Editing a nanobody against a tetratricopeptide repeat protein

The target is a tetratricopeptide repeat protein from a Gammaproteobacteria bacterium.

Target sequence: MANINSLTRMLERGQDSALLRFGLACAYLKEKPQDYQASLIQHLEQCLHLDPNYTAAYTMLAKAQIDQEAVSDAKRTLTAGIARASAQKDLQAEKTMAVFLKRISH

Starting nanobody, numbered sequentially rather than by an antibody scheme: QVQLVESGGGLVQAGGSLRLSCAASGSTFIPDLMGWYRQAPGKQRDFLAVIASDGAAAYADSVKGRFTISRDNAKNTAYLQMNSLKVEDTAVYYCAAWSDFSVTPDYWGQGTQVTVSS

In silico complex, binder last:
């Protein structure tokens, strides 16, 4: 139902929000238009700017950065996400991201 | 889609060991992460351990040193080796699986009962 075009129209007419930015990121990942990776990263970065506790955005952004060979950026993204998950006492998210970080650090 | 089936639960005396298995069936892909949770009656479901396809693993502090998670990607199966079992380990144990860098599990098993007697 929601696609890149419909969500972009909502963004242009409404308030920018972390939920809308994450929705746009998901739509780009699903539809994969030509050269979508930059847009995917931009929306995820804005999602985290608007809500730094948006745990799912950290893992999606790190994945997108890894796919673009930006491994140093991905390590920084996961490190920030781990700190946020730890502060929220979200043990599952914290340990999940720690496994991802360990994986890309070897 | 993906079905997770736990096995290996049962009754065991305190101090004993038990090995749980979780097979992903009806799937043509290997989950990114597999993991284990447990739930005692009247309590919240607790995270125990998670393992990636390359073997990287992490544990809840409460079970670190006693429980070991492993996986066999060829069989699409995860294992939980539980040693030095205590009565407080009594719970229903659930397998979980994640797809595509998901931060939360996408799939859950139906659970297997583990009962530790003194």
């Amino acid at each position: 139902m929601a696609n890149i075009n419909s969500l972009t129209r909502m963004l242009e007419r409404g308030q920018d929000s972390a939920l809308l930015r994450f929705g746009l990121a998901c739509a780009y990942l699903k539809e994969k238009p030509q050269d979508y990776q930059a847009s995917l990263i931009q929306h995820l970065e804005q999602c985290l700017h608007l809500d730094p506790n948006y745990t799912a955005a950290y893992t999606m952004l790190a994945k997108a950065q890894i796919d673009q060979e930006a491994v140093s950026d991905a390590k920084r993204t996961l490190t920030a996400g781990i700190a946020r998950a730890s502060a929220q006492k979200d043990l599952q998210a914290e340990k999940t991201m720690a496994v991802f970080l360990k994986r890309i650090s070897h | 889609q993906v079905q997770l089936v736990e096995s290996g639960g049962g009754l065991v005396q305190a101090g004993g060991s038990l090995r749980l298995s979780c097979a992903a069936s009806g799937s043509t892909f290997i989950p990114d992460l597999m993991g284990w949770y447990r739930q005692a009656p009247g309590k919240q479901r607790d995270f125990l351990a998670v393992i990636a396809s390359d073997g990287a693993a992490a544990y809840a502090d409460s079970v670190k040193g006693r429980f070991t998670i492993s996986r066999d990607n060829a069989k699409n199966t995860a294992y939980l080796q539980m040693n030095s079992l205590k009565v407080e380990d009594t719970a229903v144990y659930y397998c979980a699986a994640w797809s595509d860098f998901s931060v939360t599990p996408d799939y859950w098993g139906q659970g297997t009962q583990v009962t530790v007697s003194s």

All structures and effects on binding here are computed, and none has been tested experimentally.

Is it true that leucine in place of the binder's Ala52, in CDR2, would leave binding unaffected?

Prediction: No, binding would drop, so the starting design remains the running best. Alanine only grazes the target's Val99, and with leucine the complex cannot be modelled reliably. There may be too little room for a larger side chain.

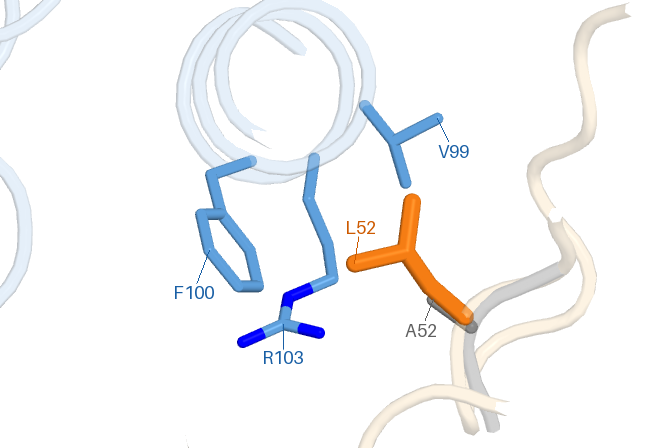
Leucine (orange) in place of the binder's Ala52 (gray), laid onto the earlier pose, with the target's Val99, Phe100 and Arg103 in blue. These views use one predicted model apiece and draw its polar contacts as dashes; a bond that most other predictions lack is treated as absent in the text.

Is binding enhanced by valine in place of the binder's Leu33, in CDR1?

Prediction: No, it is essentially unaltered. Valine rests against the target's Phe100 just as leucine does, so the shorter hydrophobic side chain seems sufficient for this contact. The running best keeps leucine.

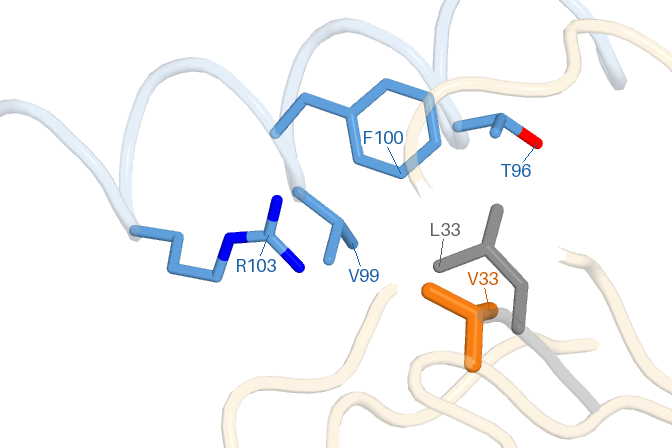
Valine in place of the binder's Leu33, with the target's Thr96, Val99 and Phe100.

Suppose the binder has aspartate in place of Ala58, in CDR2. What happens to binding?

Prediction: Binding increases greatly, and this mutant becomes the running best. Alanine merely lies against the target's Lys95, whereas aspartate keeps that contact and adds a salt bridge. The binder's Val50 also settles against the same lysine. Pairing a negative carboxylate with this positive side chain probably explains much of the gain.

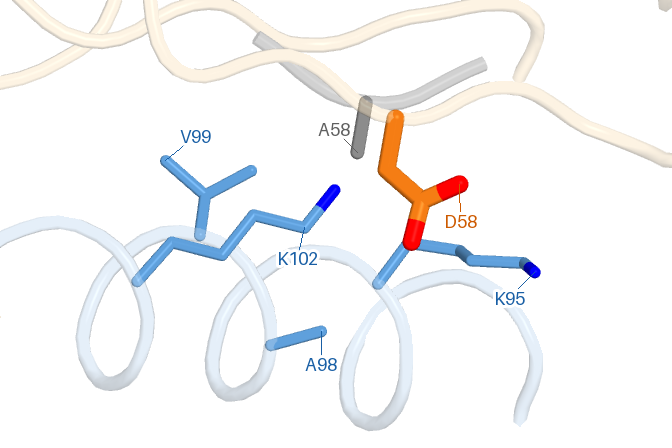
Aspartate in place of the binder's Ala58, with the target's Lys95 and Lys102.

Say whether leucine in place of the binder's Ala56, in CDR2, raises binding.

Prediction: It doesn't; it lowers it, and alanine stays. Alanine touches the target's Lys102, while leucine also reaches Arg103 and His106. The binder's framework residue Tyr37 gains a hydrogen bond to the target's Gln92 as well. These added contacts do not explain the loss, though a bulky hydrocarbon may be poorly suited to such charged and polar neighbours.

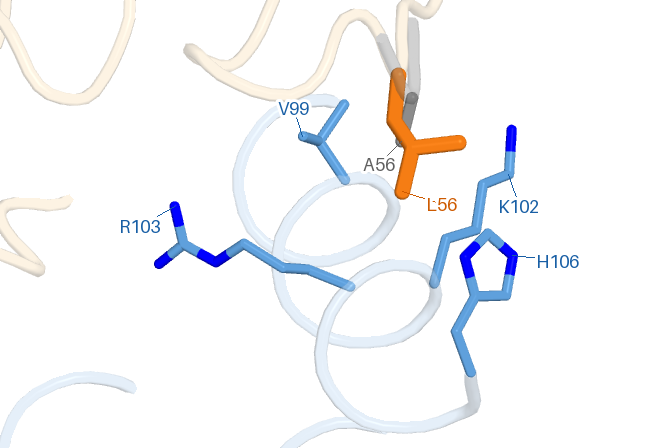
Leucine in place of the binder's Ala56, with the target's Lys102, Arg103 and His106.

Would you expect methionine in place of the binder's Leu33 to help it engage the target?

Prediction: No, it should hinder engagement, so leucine is retained. Methionine extends the contact from the target's Phe100 to Thr96 and Val99. The binder's Tyr37 also hydrogen bonds to the target's Gln92, and the binder's Ala52 meets the target's Arg103. Nothing in these contacts accounts for the decline. Since valine is tolerated, the site may prefer a compact, branched side chain to a long, flexible one.

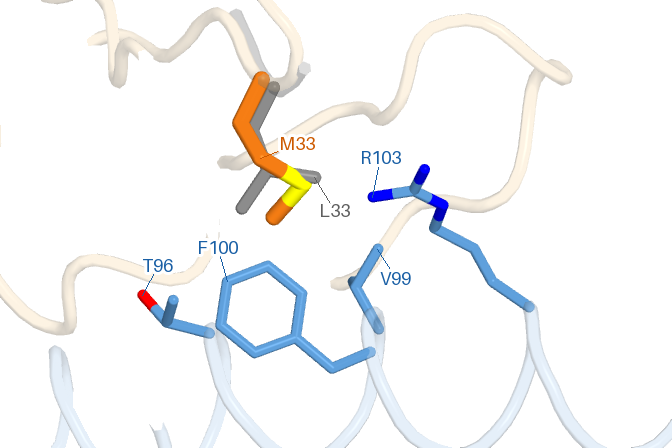
Methionine in place of the binder's Leu33, with the target's Thr96, Val99 and Phe100.

Is it true that histidine in place of the binder's Asp58 would leave binding unaffected?

Prediction: No, binding would drop sharply, and the edit is discarded. Aspartate forms a salt bridge with the target's Lys95, while the histidine mutant has no dependable placement on the target. A larger ring without a negative charge presumably cannot replace that pairing.

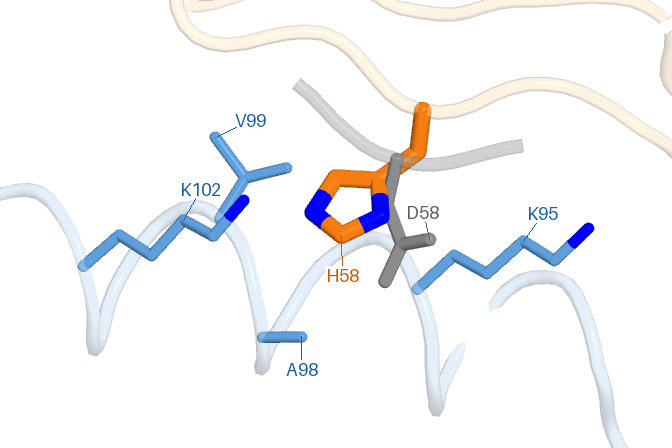
Histidine in place of the binder's Asp58, with the target's Lys95 and Lys102.

Is binding enhanced by tyrosine in place of the binder's Asp58?

Prediction: No, it is greatly diminished, and aspartate stays. The binding mode again becomes uncertain. Tyrosine offers an aromatic surface and a hydroxyl group, but these apparently do not make up for removing the charged partner of the target's Lys95.

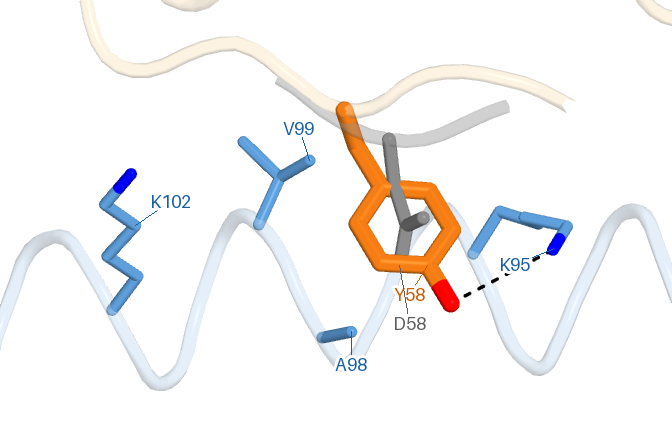
Tyrosine in place of the binder's Asp58, with the target's Lys95 and Lys102.

Suppose the binder has threonine in place of Ile51, in CDR2. What happens to binding?

Prediction: Binding increases, and the edit joins Asp58 in the running best. Isoleucine makes no lasting contact with the target, and threonine only brushes the target's Val99. Over in CDR3, the binder's Trp98 gains contact with the target's Thr96. The benefit is therefore probably indirect, perhaps because the smaller, more polar side chain changes how the loops sit.

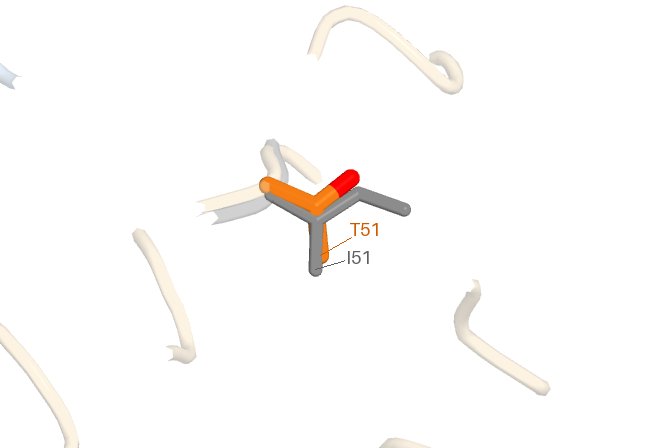
Threonine in place of the binder's Ile51, with no target residue near enough to show.

Say whether glycine in place of the binder's Asp54, in CDR2, raises binding.

Prediction: It doesn't; it lowers it severely, and the running best stands. Aspartate lies against the target's Arg103, whereas the glycine mutant yields no trustworthy bound structure. Glycine removes a negative side chain beside a positive one and makes the backbone more flexible, and either change could be responsible.

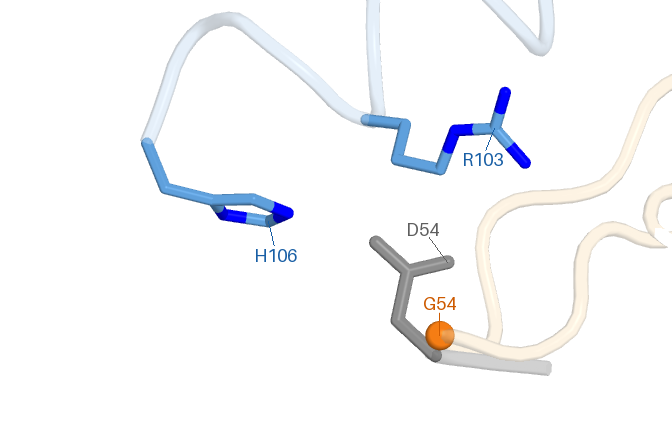
Glycine in place of the binder's Asp54, laid onto the earlier pose, with the target's Arg103 and His106.

Would you expect serine in place of the binder's Asp58 to help it engage the target?

Prediction: No, it should hinder engagement greatly, so aspartate remains. In the running best, aspartate now forms salt bridges with the target's Lys95 and Lys102. Serine still touches Lys95 but loses the bridges, and the binder's Val50 parts from that lysine. Because a small neutral residue fares badly here, as the bulky ones do, the missing charge is the likeliest common cause.

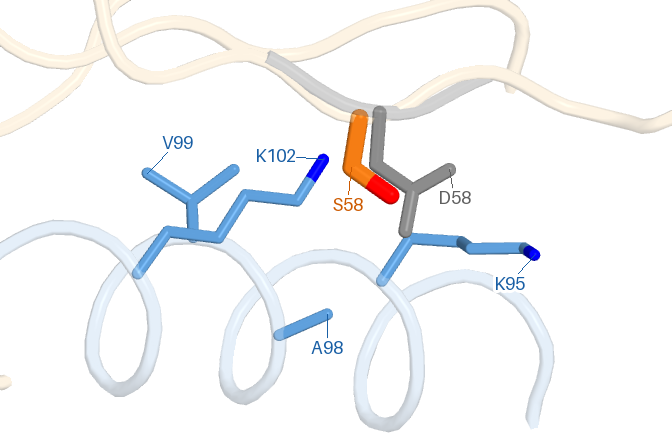
Serine in place of the binder's Asp58, with the target's Lys95 and Lys102.

Is it true that lysine in place of the binder's Ala57, in CDR2, would leave binding unaffected?

Prediction: Yes, essentially unaffected, and alanine is kept. Either residue hydrogen bonds to the target's Lys102 through its backbone. That contact needs no particular side chain, which may be why even a positive charge is tolerated.

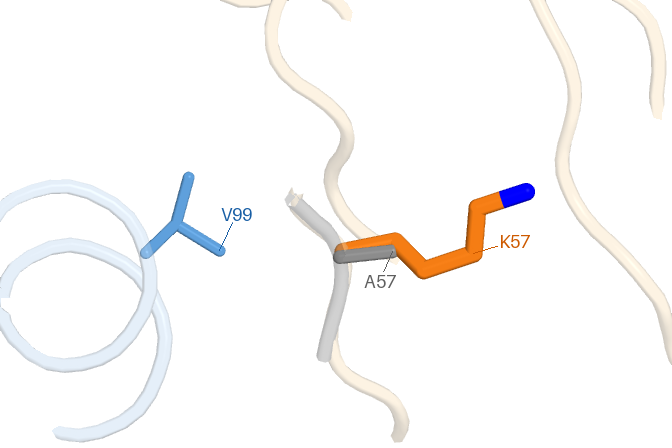
Lysine in place of the binder's Ala57, with the target's Val99.

Is binding enhanced by serine in place of the binder's Trp98, in CDR3?

Prediction: No, it is diminished, and tryptophan stays. Tryptophan leans on the target's Thr96, while serine has no consistent contact. The binder's Val103 also leaves the target's Ala56 and Thr59 and picks up Thr96, which suggests that the large ring helps position CDR3. A new hydrogen bond from the binder's Tyr37 to the target's Gln92 does not appear to compensate.

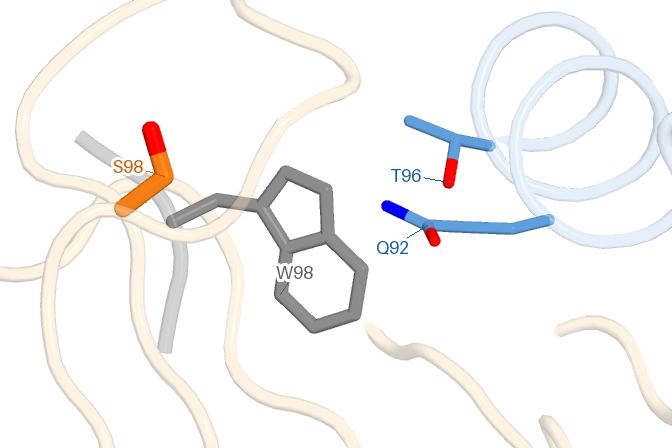
Serine in place of the binder's Trp98, with the target's Gln92 and Thr96.

Suppose the binder has leucine in place of Asp32, in CDR1. What happens to binding?

Prediction: Binding decreases steeply, and the edit is dropped. Aspartate makes a salt bridge with the target's Arg103, and the leucine mutant cannot be placed on the target with any certainty. Leucine has a similar branched shape but no charge, which points to the salt bridge as an important anchor.

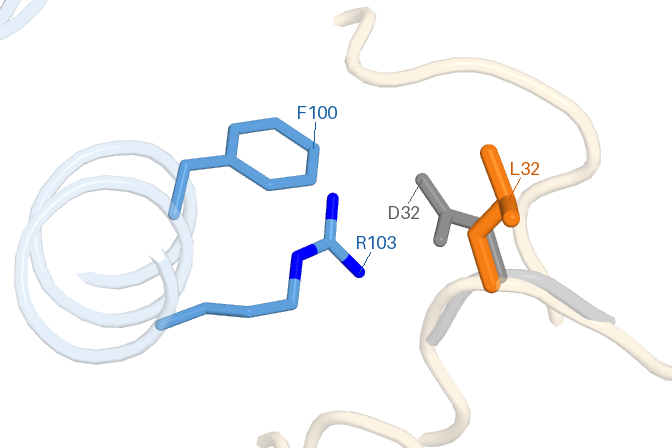
Leucine in place of the binder's Asp32, laid onto the earlier pose, with the target's Phe100 and Arg103.

Say whether tryptophan in place of the binder's Val103, in CDR3, raises binding.

Prediction: It doesn't; it lowers it, and valine is retained. Valine nestles among the target's Thr55, Ala56, Thr59 and Ala93 and makes a backbone hydrogen bond to Gln92. Tryptophan keeps only the Ala56 and Thr59 contacts, and the binder's Trp98 loses the target's Thr96. The ring is probably too large for this spot and displaces the loop.

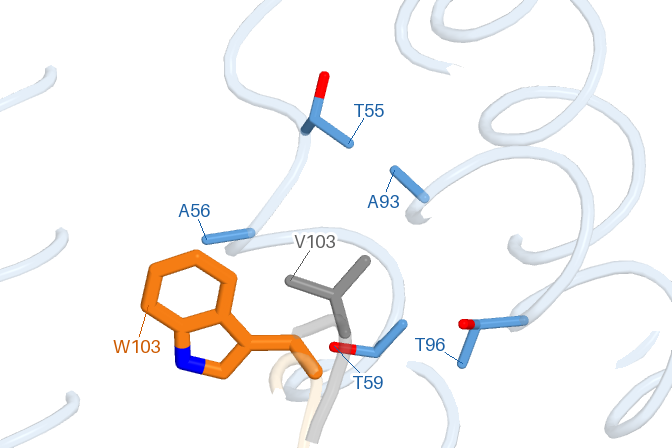
Tryptophan in place of the binder's Val103, with the target's Thr55, Ala56, Thr59 and Ala93.

Would you expect tryptophan in place of the binder's Phe101, in CDR3, to help it engage the target?

Prediction: Yes, it should help, and this mutant becomes the running best. Phenylalanine sits against the target's Lys63, Ile66 and Phe100, with a backbone hydrogen bond to Thr59. Tryptophan preserves all of this and adds packing with the target's Thr59, Leu78, Arg103 and Ile104. The larger ring seems to fill a mostly hydrophobic pocket between helices more completely.

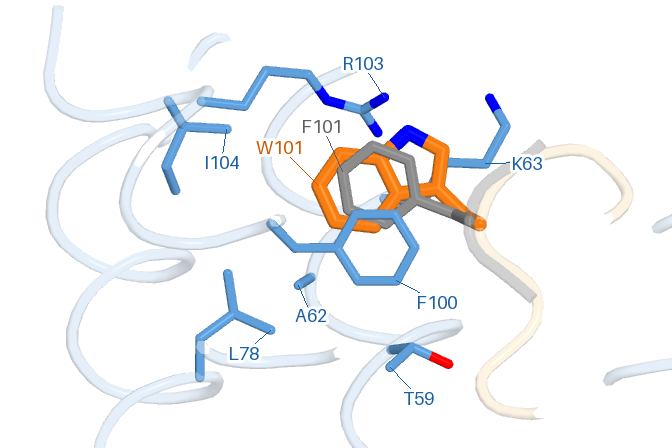
Tryptophan in place of the binder's Phe101, with the target's Thr59, Lys63, Leu78, Phe100 and Ile104.

Is it true that glutamate in place of the binder's Asp54 would leave binding unaffected?

Prediction: Yes, essentially unaffected, so aspartate stays. Glutamate keeps the contact with the target's Arg103 and adds a salt bridge to it. However, the binder's Trp98 loses the target's Thr96, and the binder's Asp100 loses its salt bridge to the target's Lys63. The gain and the losses may roughly cancel.

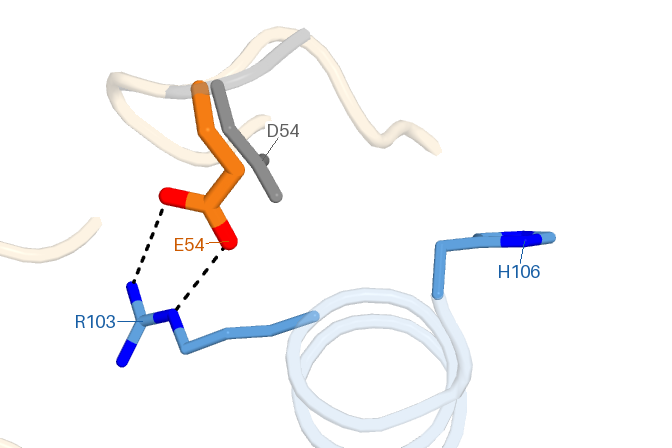
Glutamate in place of the binder's Asp54, with the target's Arg103 and His106.

Now that the binder carries Thr51 and Trp101, is binding enhanced by histidine in place of its Asp58?

Prediction: No, it is diminished, and the running best is unchanged. This time histidine has a defined position against the target's Lys95, Ala98 and Val99, but the salt bridges to Lys95 and Lys102 are gone. The binder's Asp54 loses the target's Arg103, and the binder's Ala57 loses its backbone hydrogen bond. The target's Thr96 now meets the binder's Leu33 instead of Trp98, which moves to the target's Gln92. New packing seems a poor substitute for charge pairing.

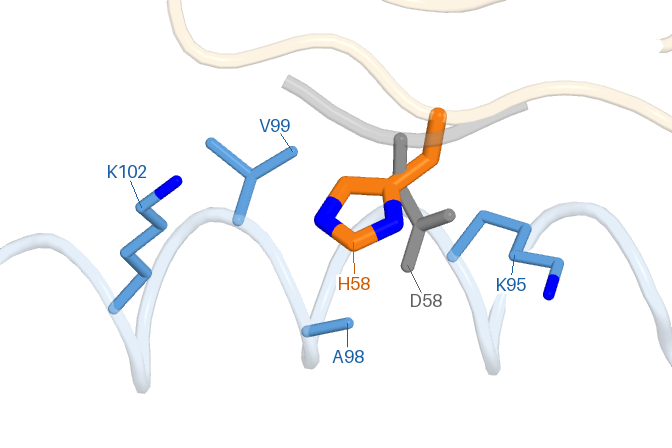
Histidine in place of the binder's Asp58, with the target's Lys95, Ala98, Val99 and Lys102.

Suppose the binder has histidine in place of Tyr59, in CDR2. What happens to binding?

Prediction: Binding stays about level, and tyrosine is kept. Either ring only skims the target's Lys95. The binder's Asp61 gains a salt bridge to that lysine without evident benefit, possibly because the binder's Asp58 already pairs with it.

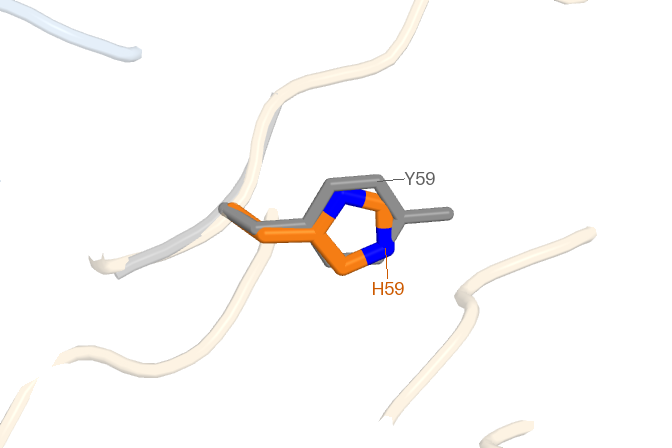
Histidine in place of the binder's Tyr59, with no target residue near enough to show.

Say whether leucine in place of the binder's Trp101 raises binding.

Prediction: It doesn't; it lowers it greatly, so tryptophan remains. Leucine loses the backbone hydrogen bond to the target's Thr59 and most of the pocket, keeping the target's Lys63 and turning to Leu29 and Met60. The binder's Tyr37 again gains a hydrogen bond to the target's Gln92, with no rescue. Hydrophobicity alone seems insufficient, as the ordering of tryptophan, phenylalanine and leucine suggests a need for a broad aromatic ring.

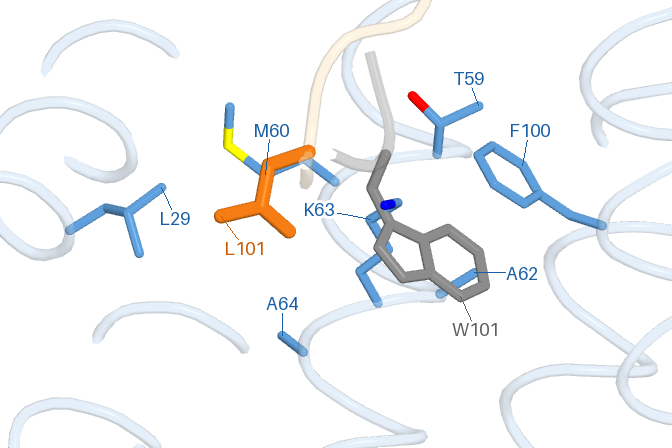
Leucine in place of the binder's Trp101, with the target's Leu29, Thr59, Met60, Lys63 and Phe100.

The best design overall has threonine in place of Ile51, aspartate in place of Ala58 and tryptophan in place of Phe101. Its interface is modelled with confidence, and it is predicted to bind far better than the starting nanobody.

Final sequence: QVQLVESGGGLVQAGGSLRLSCAASGSTFIPDLMGWYRQAPGKQRDFLAVTASDGAADYADSVKGRFTISRDNAKNTAYLQMNSLKVEDTAVYYCAAWSDWSVTPDYWGQGTQVTVSS

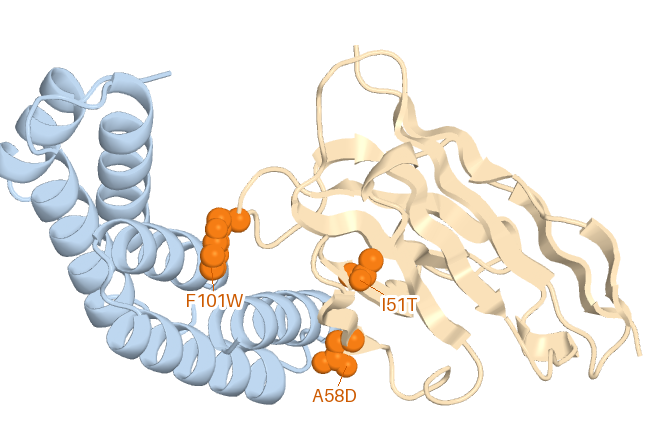
The final complex, with the target pale blue, the binder pale orange and the binder's Thr51, Asp58 and Trp101 as orange spheres.

Against this target, the predictions favor acidic side chains facing its lysines and arginine. The binder's Asp58 pairs with the target's Lys95 and Lys102, and every alternative tried there fares worse. The binder's Asp32 bridges to the target's Arg103, beside which either aspartate or glutamate serves at binder position 54. The binder's Asp100 pairs with the target's Lys63, although no edit tests it directly.

The predictions also favor side chains sized to each site. On the binder, that means a large aromatic at 101, preferably tryptophan, along with tryptophan at 98, a compact valine at 103, leucine or valine at 33, and alanine at 52 and 56. Threonine at 51 helps, probably indirectly. The unedited framework residues Tyr37 and Phe47 complete the interface around the target's Leu91, Gln92 and Lys95.

The predictions argue against removing the binder's negative charges at 32, 54 or 58, adding bulk at 52, 56 or 103, using methionine at 33, or giving up the rings at 98 and 101. Touching more of the target is not enough in itself, since the side chain's charge and shape also appear to need to suit the surface it meets.